Scientist: The site on this DUF4936 domain-containing protein from Rhodocyclales mixes acidic loops with exposed aromatic and aliphatic side chains. How does a nanobody satisfy the charges while covering the greasy patches?

The target is: MNLSHYYIYYPVRIGLEADLARALYNALAELQAQTGIAGRVLRKADDPWTWMEIYENVTDVPAFDAALEQAIEHHGLLRFVDEGGRRHTERFVPCA

The starting nanobody is: QVQLVESGGGLVQAGGSLRLSCAASGYIDDNWRMGWYRQAPGKERELVAGIRLRSGRLYYADSVKGRFTISRDNAKNTVYLQMNSLKPEDTAVYYCAAVDLRDIFDSYWGQGTQVTVSS

Colleague: Each mutation tests that balance against the reference, the best design so far. All structures and binding effects here are computed estimates that still need experimental confirmation. Numbering is sequential along each chain, rather than by an antibody scheme.

Scientist: The first trial is R52Y/R54F in CDR2, where the arginines form salt bridges with target D82 and E83, respectively. Does it weaken binding?

Colleague: Yes, severely, the predictions say, and no reliable pose emerges. Bulky, uncharged rings may suit this acidic loop poorly.

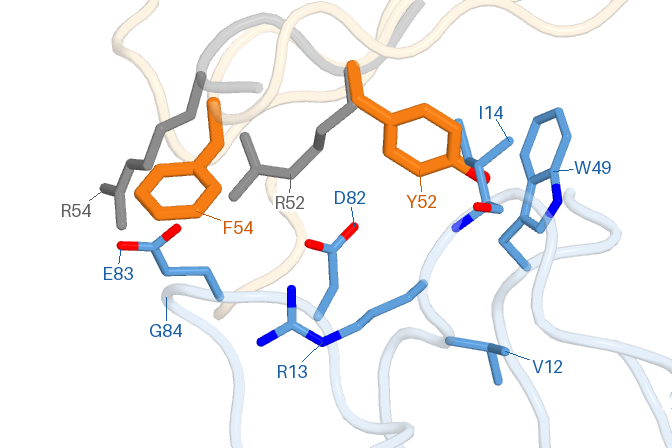
R52Y/R54F, overlaid on the earlier pose near target D82 and E83, with old side chains gray, new ones orange and target residues blue. Throughout, dashed lines are the polar contacts of just the one model drawn; a bond that most other predictions lack is treated as absent in the text.

Scientist: Binder R33, in CDR1, pairs with target D47, lies against W49 and hydrogen-bonds to T50. Does R33K/R54H, which also replaces E83's partner, tend to improve or spoil binding?

Colleague: It is predicted to spoil it badly, leaving the pose uncertain. Lysine keeps the charge but lacks arginine's flat, hydrogen-bonding tip, and histidine is mostly neutral. Either could be responsible.

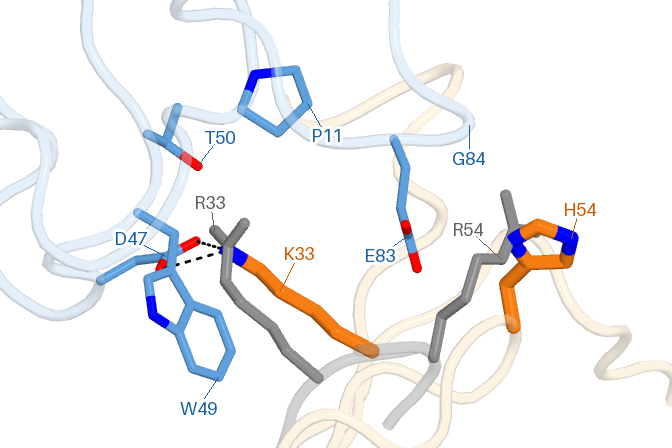
R33K/R54H beside target D47, W49, T50 and E83.

Scientist: In CDR2, R57 hydrogen-bonds to the backbone of target I14. What is your best estimate for R57N?

Colleague: Much weaker binding, by this estimate, with no dependable pose. Asparagine can donate a hydrogen bond too, but probably lacks the reach.

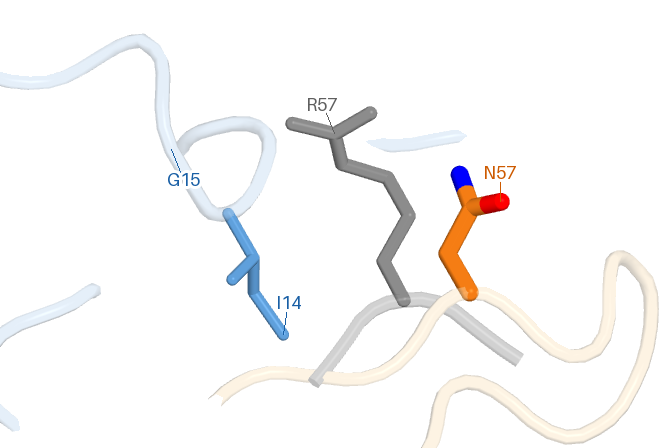
R57N beside target I14 and G15.

Scientist: L58 in CDR2 only grazes target I14, as S107 in CDR3 does target K44. Does L58Y/S107Y weaken binding?

Colleague: Yes, greatly, in the model, which finds no convincing pose. Such faint contacts don't explain it, though a ring may crowd either spot.

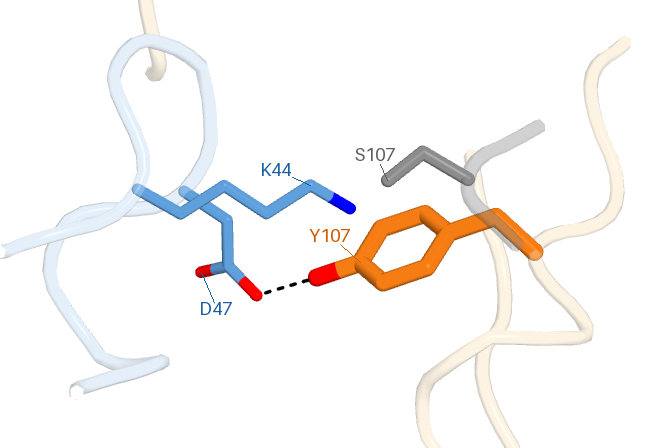
S107Y beside target K44 and D47.

Scientist: In CDR3, R102 brushes target G84, while I104 sits against Y9, Y10, P11 and T50 and makes a backbone hydrogen bond to K44. Does R102S/I104P improve or spoil things?

Colleague: It improves predicted binding and becomes the reference. Proline keeps the isoleucine's contacts, and the serine's backbone bonds to target H88. Binder N31 and D103 gain hydrogen bonds to target G84 and Y9. Proline may stiffen the loop favorably, but the credit belongs to the pair.

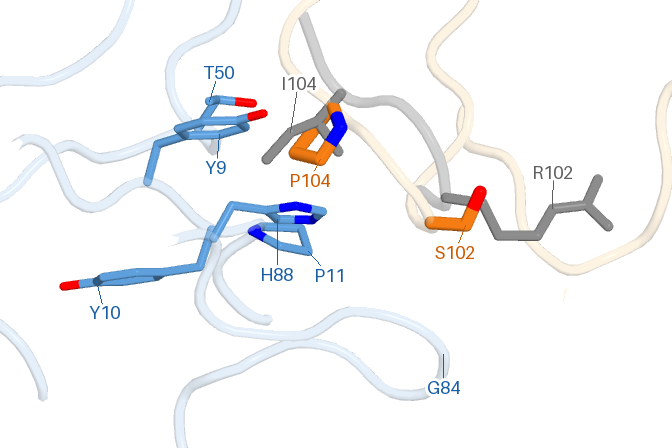
R102S/I104P among target Y9, Y10, P11, T50, G84 and H88.

Scientist: Binder R57 now rests on target I14 as well as bonding to it, and V99 in CDR3 skims target D47. Would R57I/V99T strengthen, weaken or preserve binding?

Colleague: Weaken it greatly, by this estimate. Isoleucine finds no lasting contact, threonine stays marginal, and binder S107 loses a hydrogen bond to target K44. Isoleucine's inability to bond to I14 through its side chain may contribute.

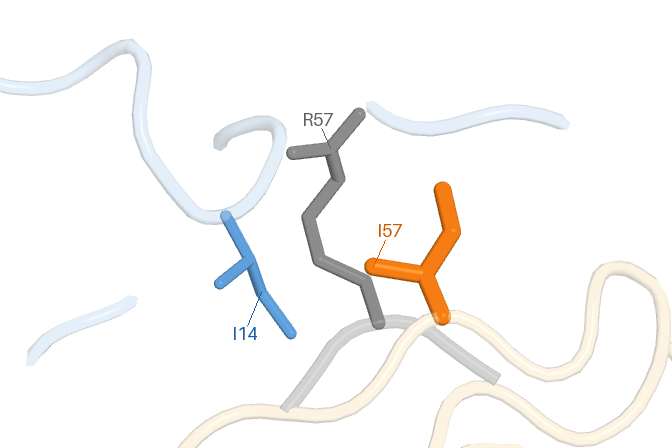
R57I beside target I14.

Scientist: Besides its salt bridge to target D82, binder R52 bonds to the E83 backbone. F105 in CDR3 leans on target Y9, with its backbone bonded to K44. Does R52S/F105L weaken binding?

Colleague: No, it is predicted to strengthen it, and this is the new reference. Serine hydrogen-bonds to D82, and leucine keeps the phenylalanine's contacts. Binder R33 gains packing on target I14, and binder P104 on H88. The R54 salt bridge goes, as do the recent N31 and D103 bonds. Smaller side chains may seat better, and the acidic loop apparently can do without those salt bridges.

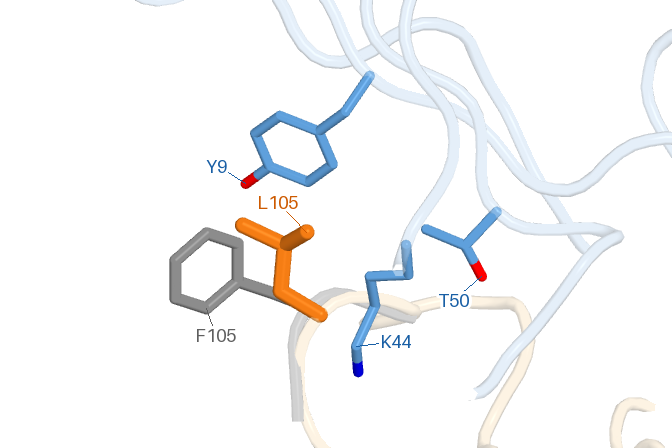
F105L beside target Y9, K44 and T50.

Scientist: Binder R57 still holds target I14, though close to the positive R13, and binder V99 still skims D47. Does R57S/V99N help or harm?

Colleague: It does great harm to predicted binding. Serine hardly reaches I14, and asparagine hardly reaches D47. Binder R33 trades target T50 for V12 and D82, while binder S52 loses D82. Arginine's hold on I14 may outweigh any repulsion, though V99N confounds the comparison.

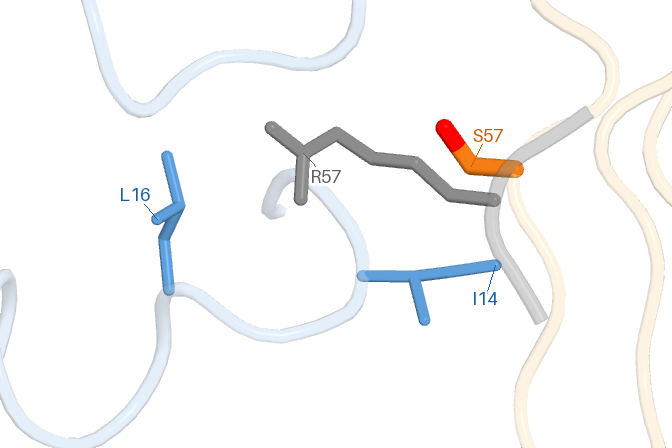
R57S beside target I14 and L16.

Scientist: S55 in CDR2 lies just within reach of target E83. What is your estimate for S55L?

Colleague: Weaker, by this estimate. Leucine adds no real contact, and binder S52 and R57 lose their hydrogen bonds to target D82 and I14. A greasy group beside the acids may displace the loop.

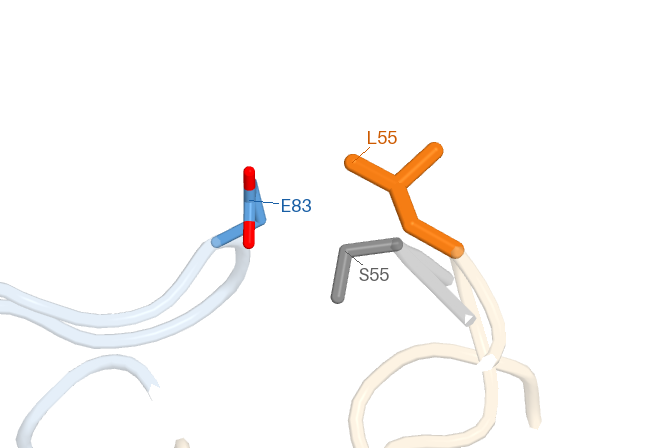
S55L beside target E83.

Scientist: Y59 in CDR2 rests against target W49. Does Y59M weaken binding?

Colleague: No, predicted binding looks about the same, so the reference stays. Methionine touches both W49 and I14, while binder L47 loses target P48. Hydrophobic cover seems sufficient here, even without a ring.

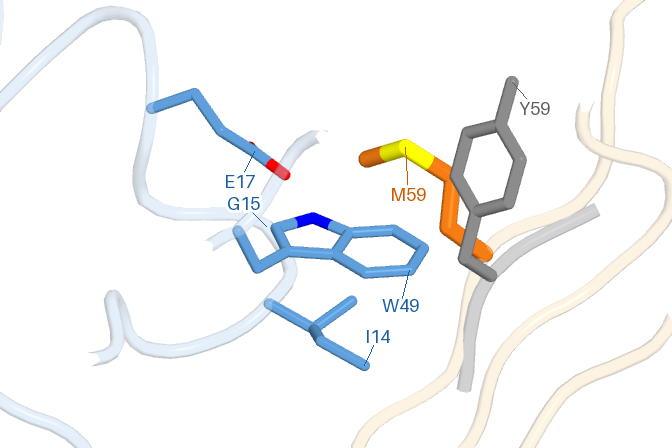
Y59M beside target I14 and W49.

Scientist: Binder R33 contacts target I14, D47, W49 and T50, and binder P104 nestles against Y9, Y10, P11 and H88. Does R33V/P104F improve or spoil binding?

Colleague: It spoils it badly in the predictions, with no trustworthy pose. Valine cannot supply the salt bridge, and phenylalanine may overfill the proline's niche.

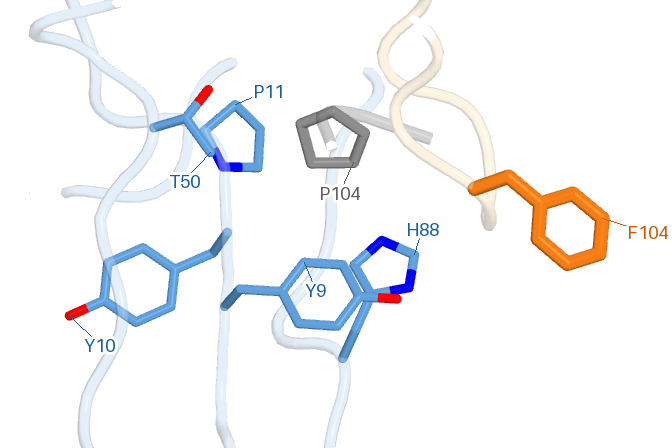
P104F, overlaid on the earlier pose among target Y9, Y10, P11 and H88.

Scientist: What do you expect from R33I/S107D, replacing that same arginine and a serine now hydrogen-bonded to target K44?

Colleague: A large predicted loss, with the pose unresolved. Aspartate could pair with K44 in principle, but it adds negative charge near an acidic loop just as isoleucine removes D47's partner.

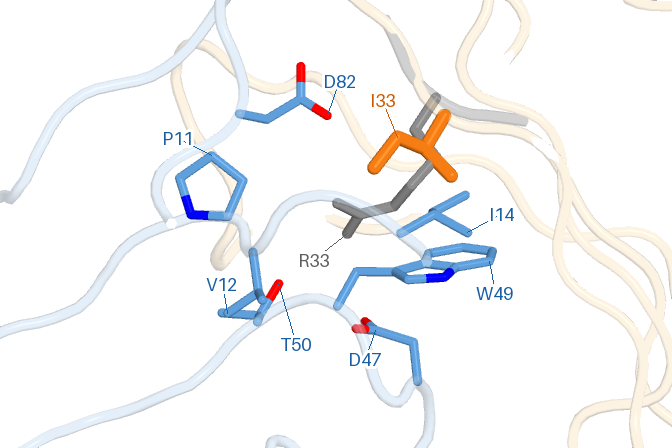
R33I among target I14, D47, W49 and T50.

Scientist: Binder V99 remains at the edge of target D47, and binder L105 contacts Y9 and K44. Does V99I/L105F weaken binding?

Colleague: Yes, sharply, as modelled. Phenylalanine keeps the leucine's contacts, but isoleucine presses on D47, and binder R33 leaves target T50 for D82 and the V12 and W49 backbones. Earlier references carried F105, so I suspect crowding at 99, though the pair leaves that open.

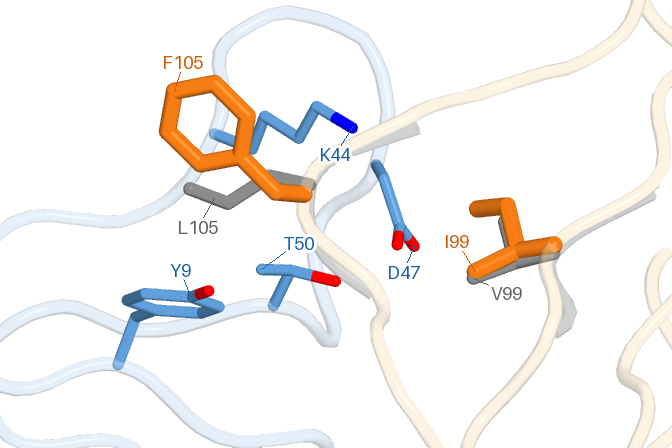
V99I/L105F beside target Y9, K44, D47 and T50.

Scientist: L101 in CDR3 lies against target P11 and D82. Does L101Y tend to improve or spoil binding?

Colleague: It improves it, by prediction, and becomes the reference. Tyrosine keeps those contacts, extends over target E83, G84 and G85, and hydrogen-bonds to D82, while its backbone bonds to H88. Binder L105 gains target M52, and binder P104 loses Y10. A ring with a polar tip probably suits this flat, glycine-containing acidic loop.

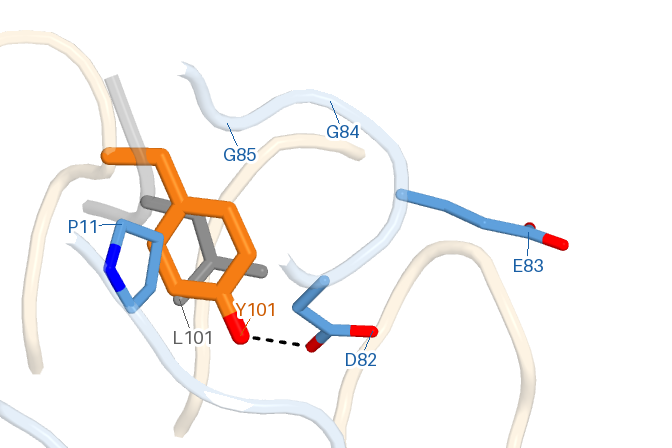
L101Y against target P11, D82, E83, G84 and G85.

Scientist: Binder L58 has only a glancing contact with target I14, as binder V99 does with D47 and T50. Your estimate for L58T/V99N?

Colleague: Far weaker, by this estimate, and without a credible pose. The contacts say little about why. Perhaps these residues support their loops.

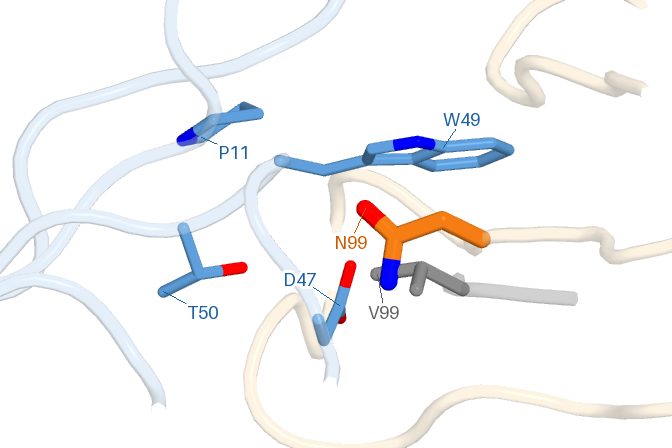
V99N beside target P11, D47, W49 and T50.

Scientist: I51 in CDR2 just brushes target I14, while binder L105 covers Y9 and M52 and bonds to K44. Does I51W/L105V weaken binding?

Colleague: Yes, heavily, the model suggests, and no firm pose appears. Tryptophan may distort CDR2, or valine may be too short to cover that patch.

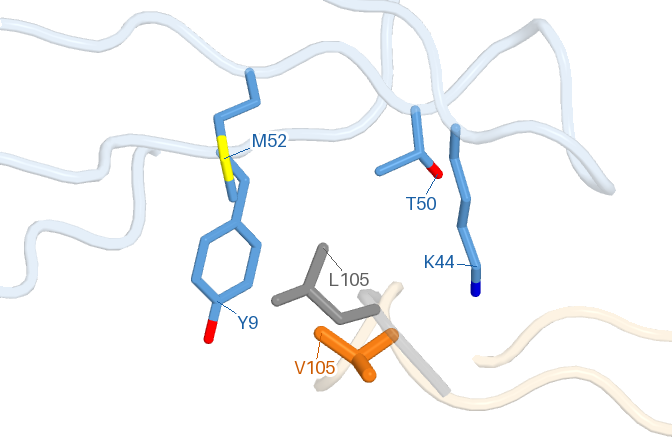
L105V beside target Y9, K44 and M52.

Scientist: Binder S55 now skirts target D82 and E83. Does S55N improve or spoil binding?

Colleague: Neither, the predictions suggest, so the reference stands. Asparagine hydrogen-bonds to both acids, and binder R57 settles against target R13. A polar group seems to fit better than leucine did, but its new bonds may merely replace bonds to water.

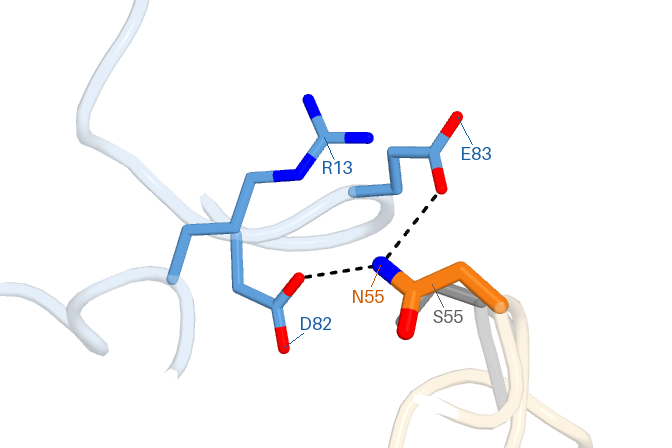
S55N beside target R13, D82 and E83.

Scientist: Which design comes out best overall?

Colleague: The one carrying R52S/L101Y/R102S/I104P/F105L. It is predicted to bind far better than the start, with a confidently modelled interface.

Its sequence is: QVQLVESGGGLVQAGGSLRLSCAASGYIDDNWRMGWYRQAPGKERELVAGISLRSGRLYYADSVKGRFTISRDNAKNTVYLQMNSLKPEDTAVYYCAAVDYSDPLDSYWGQGTQVTVSS

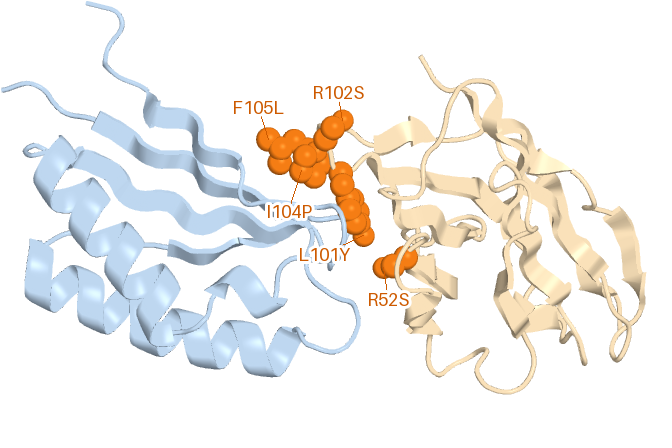
The final complex, with the target pale blue, the binder pale orange and side chains that differ from the start as orange spheres.

Scientist: So what does this target want from a binder?

Colleague: In CDR3, the predictions favor tyrosine at 101 across the target's D82 loop, and compact hydrophobic residues, P104 and L105, over target Y9, P11, M52 and H88. Small serines at 52, 102 and 107 fit, though each was tested only in paired mutations.

They also favor the long arginines: R57 against target I14 and, on paired evidence, R33 against D47, W49 and T50. Binder Y37 and L47, in the framework, hold target D46, P48 and W49, and position 59 takes tyrosine or methionine against W49.

They argue against shortening those arginines, putting a greasy side chain at 55, or placing rings at both 52 and 54. Be wary of changing binder V99 too: it makes little contact, yet every pair that alters it is predicted to bind far worse.